Biochemist: The target is a hemerythrin-like domain-containing protein from Alphaproteobacteria, and the site spans several helical stretches and a C-terminal loop.

Target sequence: MQWSQQMSVGIPEIDDDHKQLIRVINRLEADANDETRLHALRQSLRGLQRYAEFHFAREERVMAACDYPGLDEHKTEHRDFVARIAELNRRLAENPDHATSEVNDALLSFLKDWLTHHILIEDKAYQPYAEESPAAREAAKSFQAAEIWWGQ

Starting minibinder, 92 residues: MNFKELAEMLQALLKRLKELLKEDDFEKFMEVYDQVYFFFMLHVDMLAEERAEMAENGEEPTEEYKQAAEDAKEIAAEMQKLYAEYLRKKRQ

The two are predicted to dock like this:
Amino acid sequence: MQWSQQMSVGIPEIDDDHKQLIRVINRLEADANDETRLHALRQSLRGLQRYAEFHFAREERVMAACDYPGLDEHKTEHRDFVARIAELNRRLAENPDHATSEVNDALLSFLKDWLTHHILIEDKAYQPYAEESPAAREAAKSFQAAEIWWGQ
Amino acid sequence: MNFKELAEMLQALLKRLKELLKEDDFEKFMEVYDQVYFFFMLHVDMLAEERAEMAENGEEPTEEYKQAAEDAKEIAAEMQKLYAEYLRKKRQ
Repeated sequence: MQWSQQMSVGIPEIDDDHKQLIRVINRLEADANDETRLHALRQSLRGLQRYAEFHFAREERVMAACDYPGLDEHKTEHRDFVARIAELNRRLAENPDHATSEVNDALLSFLKDWLTHHILIEDKAYQPYAEESPAAREAAKSFQAAEIWWGQ
Repeated sequence: MNFKELAEMLQALLKRLKELLKEDDFEKFMEVYDQVYFFFMLHVDMLAEERAEMAENGEEPTEEYKQAAEDAKEIAAEMQKLYAEYLRKKRQ
């Protein structure tokens, strides 16, 4: 999966987050075929959950700051994605040797398709509201990752 | 996250690791350390990608890149130090 300029939503901090999510998904795919992969797969999948939570919180602040009318529906998409990954991580904490069977082609296709649709359809929908909004740009800059994890 | 945000997050997590060592919470230490390692590797990947792009384009390293490379060295050294301390305390 590769970043392209068509994925830009005009907010540099959000574009950087999307690039990182792509890297994490590409790592999961690469590790799925690696014999040392069980620990690395679990590590990357936990990292995906944490990074997604961080990114979605920033994105929701941006959408709120520009009064994007689709915010509630967008939050539901975020919550559903995180819930799917969180449950998978809980199962793998109980059964670590299942990582290579759980991180399979179906999951990898789901992650890539979900992120592609999320960026190109859902996030592009808020772009006209956010990219010229000083409040939205400030909301993206004022956000700190450490607060998300320390609150958990 | 850009280089600066990622380095700031990693430094905050390193402080958390120091606290967990003081509390002797070794199980939680390893949970947090695994995530520090994951995000450190994202930082390293970003540096490698930018270096490859600069080399392909014949460009000089930016000040942002140079600072990020220095941050990575400091973070790696602190990770190694904390992990060594963890091993020493766990053997007690």

Structural biologist: Every structure and outcome here is computed, and no binding has been measured. Edited residues belong to the binder, their contact partners to the target. Each variant is built on and compared with the template, the best design so far.

Biochemist: Met1 hydrogen-bonds to Asp17 and Tyr51 and rests on Tyr51 and Phe54, Glu5 pairs with Arg58, and Gln35 contacts Gln43, Arg46, Gly47 and Arg50. Do Met1 to Phe, Glu5 to Met and Gln35 to Met improve binding?

Structural biologist: No, predicted binding is far worse, with no reliable pose. Losing the salt bridge may contribute.

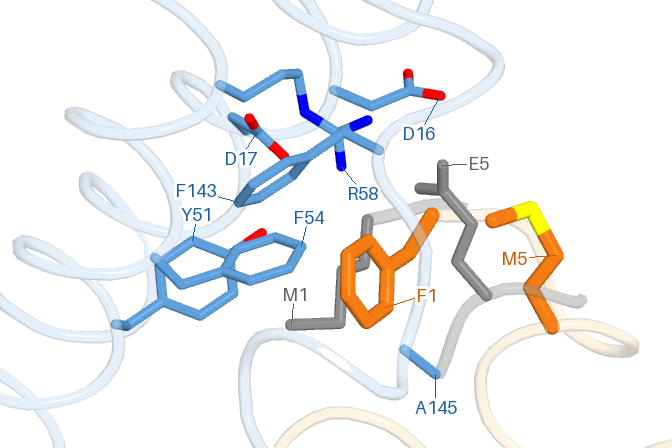
Met1 to Phe and Glu5 to Met near target Tyr51 and Arg58, with old side chains gray, new ones orange and target residues blue. Each close-up shows one of several predicted models, with close polar atoms joined by dashes; some don't hold up in repeat predictions, and the text doesn't count them.

Biochemist: In helix 2, Phe39 lies against Tyr51 and Trp149, and Met46 against Gln20. Do Phe39 to Ile and Met46 to Thr make a better or worse binder?

Structural biologist: A better one, as modelled, and it becomes the template. Ile39 has no steady partner, but Thr46 hydrogen-bonds to Gln20 and Arg23. A hydroxyl plausibly suits that polar patch, though either edit could be responsible.

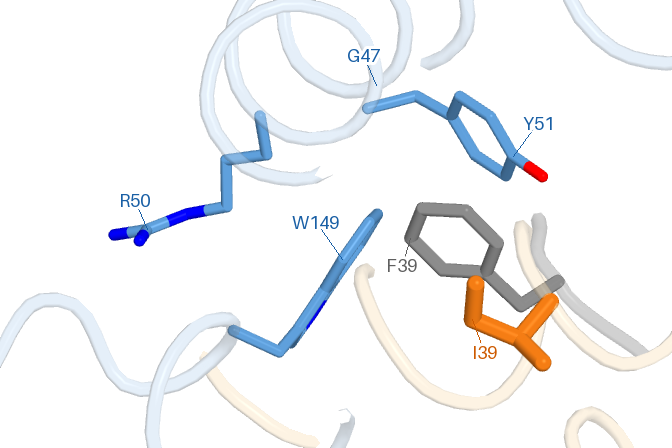
Phe39 to Ile near target Tyr51 and Trp149.

Biochemist: Phe38 covers Val24, Ser44, Gly47 and Tyr51. Will Phe38 to Leu, with the hydrogen-bonding Thr46 to Val, engage the target more strongly?

Structural biologist: No, less strongly, by prediction. Leu38 keeps only Gly47, and Val46 just grazes its partners. Lost ring surface and the missing hydroxyl may both matter.

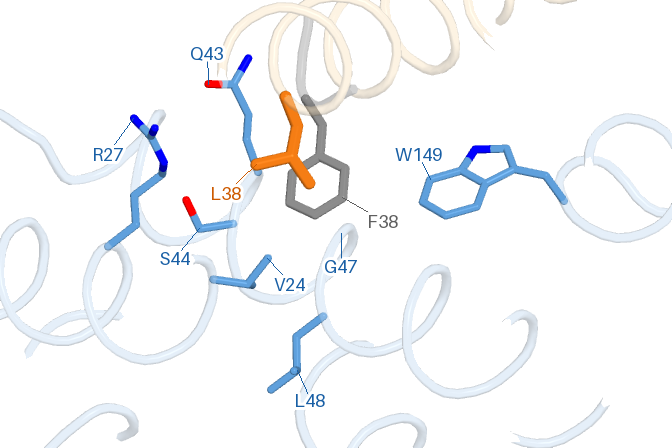
Phe38 to Leu near target Val24 and Gly47.

Biochemist: Leu6 brushes Gln20, Leu13 meets Trp149 and Trp150, and Gln35 touches Arg50. Do Leu6 to Gln, Leu13 to Asp and Gln35 to Arg leave binding unchanged?

Structural biologist: No, predicted binding falls sharply, and placement is uncertain. Aspartate probably suits the tryptophans poorly, and Arg35 may repel target Arg50.

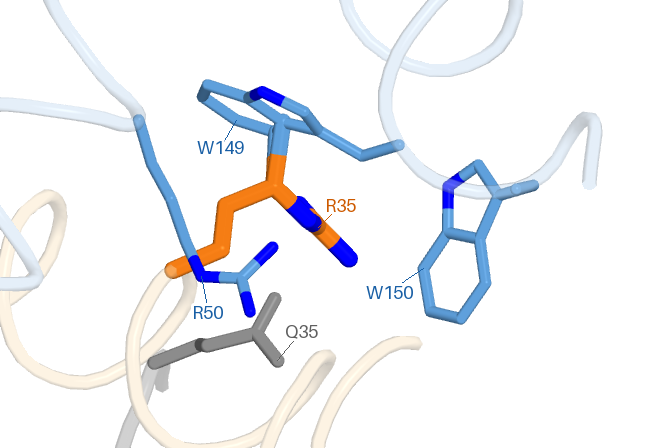
Gln35 to Arg near target Arg50.

Biochemist: Glu5 pairs with Arg58, and Leu42 sits against Gln20 and Tyr51. Do Glu5 to Lys and Leu42 to Phe improve binding?

Structural biologist: No, computed binding is much worse, without a dependable pose. Charge repulsion or crowding by the ring could explain it.

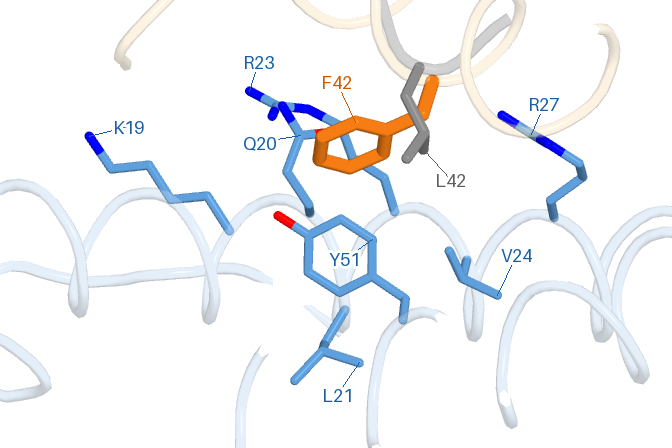
Leu42 to Phe, overlaid on the template's pose, near target Gln20 and Tyr51.

Biochemist: Phe38 and Leu42 share Tyr51. Is the binder better or worse with Phe38 to Leu and Leu42 to Ile?

Structural biologist: Far worse in the prediction, with no settled arrangement. Both remain hydrophobic, so shape seems to matter.

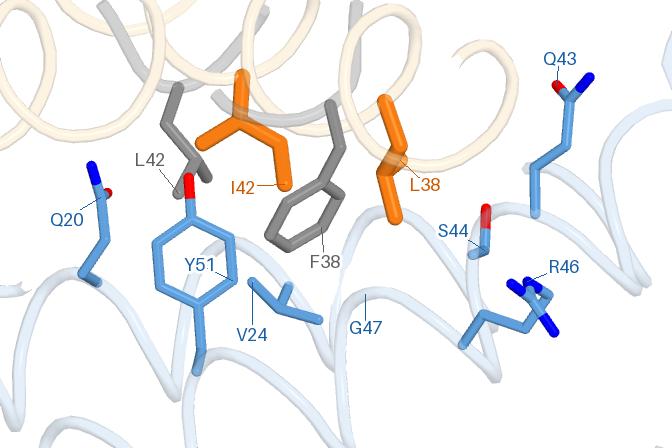
Phe38 to Leu and Leu42 to Ile near target Val24 and Tyr51.

Biochemist: Met1 rests on Tyr51 and Phe54, while Glu5 and Glu49 pair with Arg58 and Arg23. Will Met1 to Phe, Glu5 to Ala and Glu49 to Gln strengthen binding?

Structural biologist: No, it is expected to be far weaker. The pose is unresolved, perhaps because both salt bridges go.

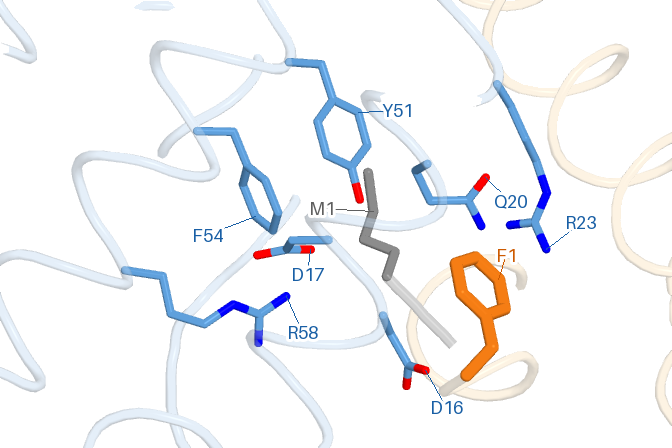
Met1 to Phe, overlaid on the template's pose, near target Tyr51 and Phe54.

Biochemist: Met1 has those aromatic partners, and Ala12 skims Ala146 and Trp150. Do Met1 to Asn and Ala12 to Ile leave binding unchanged?

Structural biologist: No, modelled binding drops steeply, leaving no trustworthy pose. Asparagine may be too short and polar to replace methionine.

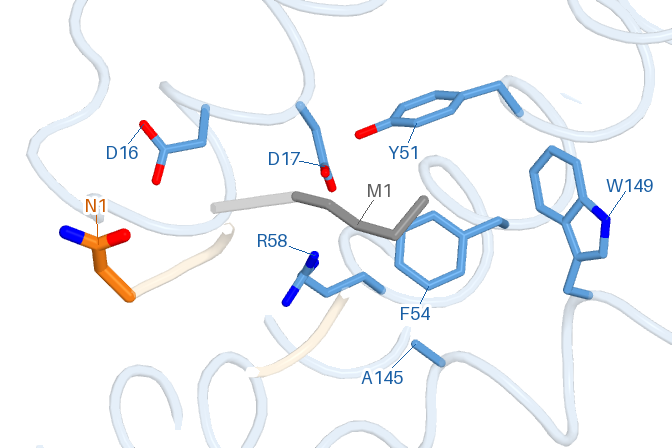
Met1 to Asn, overlaid on the template's pose, near target Tyr51 and Phe54.

Biochemist: Phe38 and Leu42 contact Tyr51, and Met41 grazes Arg27. Do Phe38 to Tyr, Met41 to Ala and Leu42 to Gln help?

Structural biologist: No, predicted binding is far worse, and the binder cannot be placed reliably. Burying polar groups in that patch is probably costly.

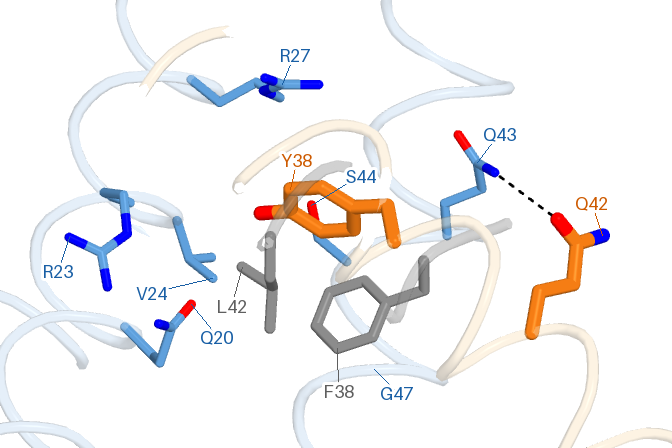
Phe38 to Tyr and Leu42 to Gln near target Val24 and Gly47.

Biochemist: Met1 meets Tyr51 and Phe54, Gln35 meets Arg50, and Thr46 bonds to Gln20 and Arg23. Are Met1 to Asn, Gln35 to Glu and Thr46 to Glu better or worse?

Structural biologist: Much worse, as computed, with no clear pose. Acids near arginines look attractive, but may not repay the loss of methionine's packing and threonine's hydrogen bonds.

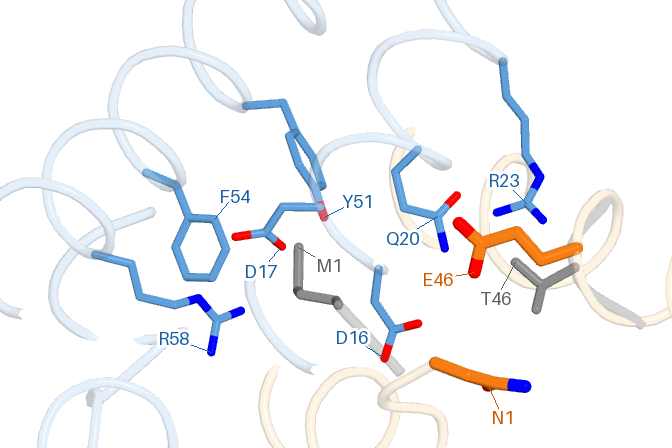
Met1 to Asn and Thr46 to Glu, overlaid on the template's pose, near target Tyr51 and Arg23.

Biochemist: Thr46 and Glu49 both hold Arg23. Will Thr46 to Ser and Glu49 to Arg engage the target more strongly?

Structural biologist: No, far less strongly, by prediction, and docking is uncertain. A salt bridge likely turns into repulsion.

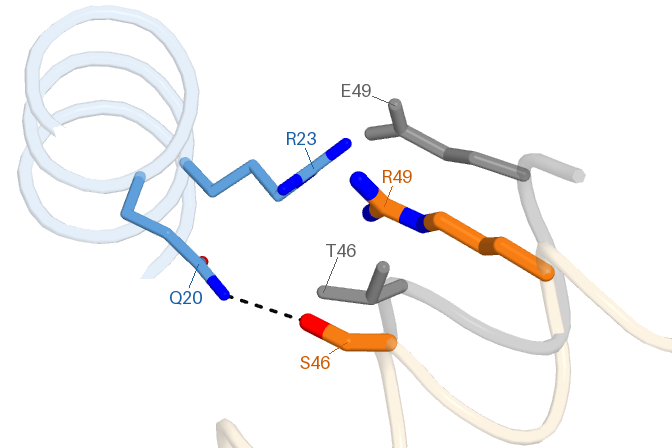
Thr46 to Ser and Glu49 to Arg near target Gln20 and Arg23.

Biochemist: Ala12 skims Ala146 and Trp150, while Met30 has no steady partner. Do Ala12 to Met and Met30 to Glu leave binding unchanged?

Structural biologist: No, predicted binding goes up, and both enter the template. Met12 settles against Ala146, and binder Met1 gains Trp149. Longer reach may help, though Glu30, still without a partner, could contribute indirectly.

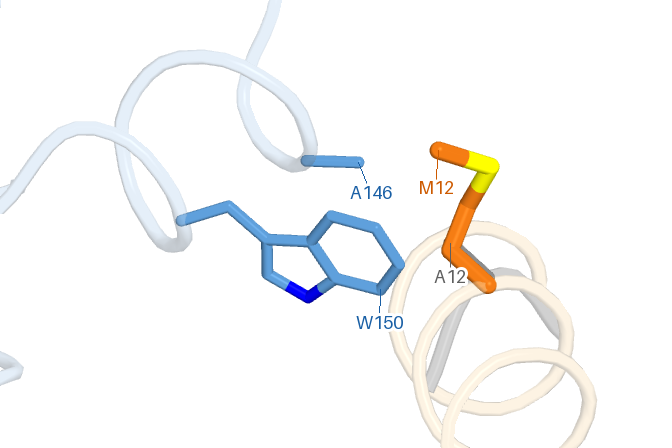
Ala12 to Met near target Ala146 and Trp150.

Biochemist: Phe38 now touches Val24, Gly47, Tyr51 and Trp149, Leu42 meets Gln20 and Tyr51, and Glu49 pairs with Arg23. Do Phe38 to Thr, Leu42 to Ile and Glu49 to Asp improve binding?

Structural biologist: No, modelled binding is far worse. Asp49 keeps the salt bridge and Ile42 meets Val24 and Tyr51, but Thr38 retains only Gly47, making the lost ring the likeliest cause.

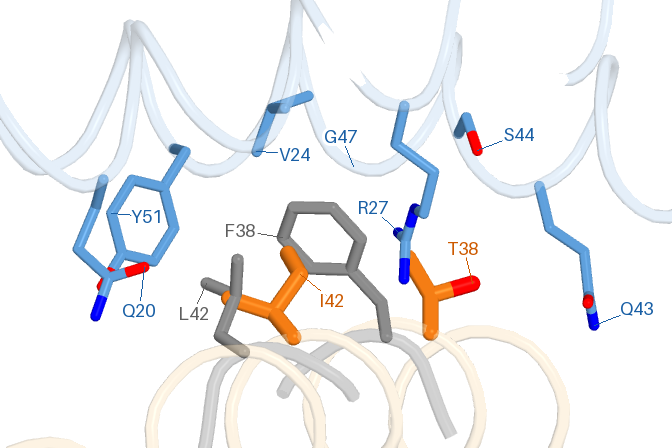
Phe38 to Thr and Leu42 to Ile near target Val24, Gly47 and Tyr51.

Biochemist: Glu5 pairs with Arg58, Leu13 touches Trp150, and Asp34 holds Gln43 and Arg46. Do Glu5 to Asp, Leu13 to Pro and Asp34 to Glu make a better or worse binder?

Structural biologist: A far worse one, as predicted, with no convincing pose. The charges are preserved, so I suspect proline disrupts helix 1.

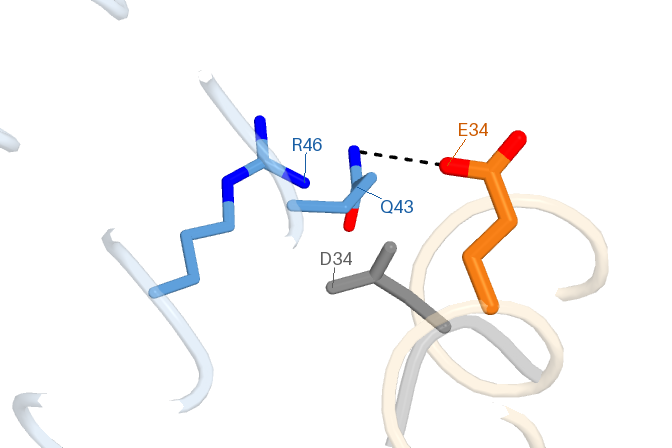
Asp34 to Glu near target Gln43 and Arg46.

Biochemist: Gln35 touches Arg50 and hydrogen-bonds to Trp149, Tyr37 leans on Gln43, and Met41 grazes Arg27. Will Gln35 to Phe, Tyr37 to Ala and Met41 to Tyr strengthen binding?

Structural biologist: Yes, it is predicted to be stronger, and this becomes the template. Phe35 lies against Arg50 and Trp149, Ala37 hardly reaches Gln43, and Tyr41 rests on Arg27 with a backbone hydrogen bond. The rings probably suit arginine's flat, charged group, though no edit is isolated.

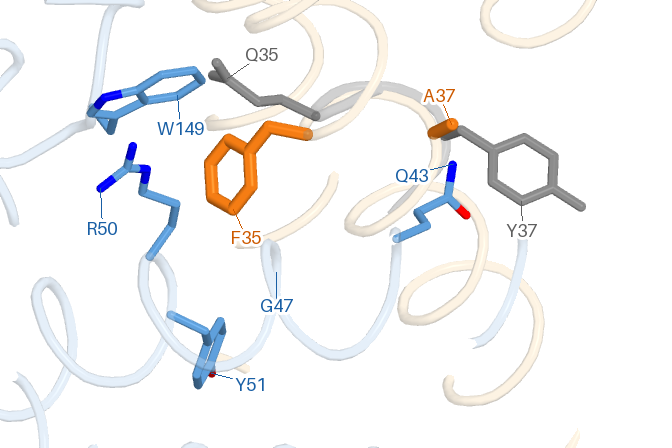
Gln35 to Phe and Tyr37 to Ala near target Gln43, Arg50 and Trp149.

Biochemist: Met1 contacts Asp17, Gln20, Tyr51 and Phe54, Glu5 meets Arg58 and Phe143, and Ala37 brushes Gln43. Do Met1 to Ala, Glu5 to Leu and Ala37 to Arg leave binding unchanged?

Structural biologist: No, computed binding falls sharply. Ala1 merely grazes Asp16, Leu5 meets Glu13 and Phe143, and Arg37 only brushes Gln43. The new packing apparently cannot replace methionine's contacts and the salt bridge.

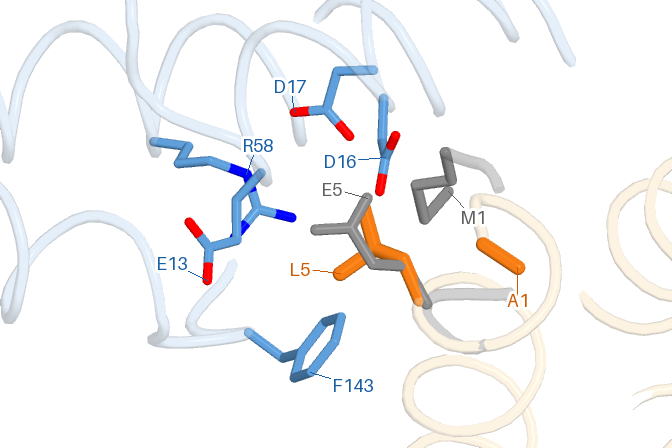
Met1 to Ala and Glu5 to Leu near target Asp16, Arg58 and Phe143, with the template overlaid on the variant's pose.

Biochemist: Which design is best overall?

Structural biologist: The one carrying Ala12 to Met, Met30 to Glu, Gln35 to Phe, Tyr37 to Ala, Phe39 to Ile, Met41 to Tyr and Met46 to Thr. It is predicted to bind far better than the start, with a confidently modelled interface.

Final sequence: MNFKELAEMLQMLLKRLKELLKEDDFEKFEEVYDFVAFIFYLHVDTLAEERAEMAENGEEPTEEYKQAAEDAKEIAAEMQKLYAEYLRKKRQ

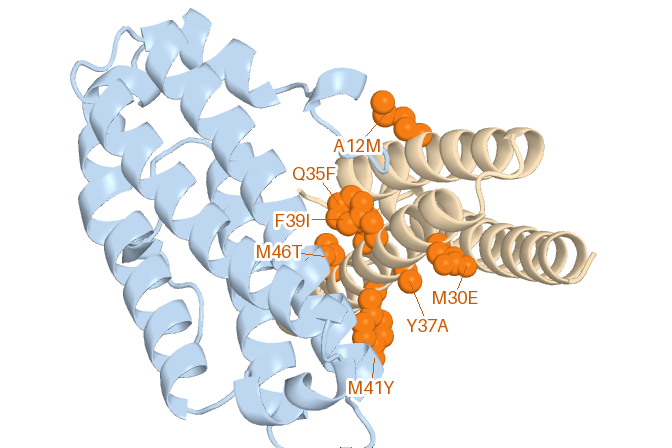
The final complex, target pale blue and binder pale orange, with side chains that differ from the start as orange spheres.

Biochemist: What does this target want from a binder?

Structural biologist: The predictions favor a well-fitted hydrophobic center, with binder Met1, Phe38 and Leu42 around target Tyr51, and binder Met9, Met12 and Leu13 against the target's C-terminal stretch. Around it, they favor acids at binder positions 5, 34, 45 and 49, facing target Arg58, Arg46, Arg27 and Arg23 respectively. They also favor threonine at binder position 46 for hydrogen bonding, and aromatics at 35 and 41 against target arginines.

They disfavor replacing binder Met1, Phe38 or Leu42, neutralizing or reversing the acids at 5 and 49, and putting aspartate or proline at 13. Every variant combines edits, so these single-position preferences remain inferences.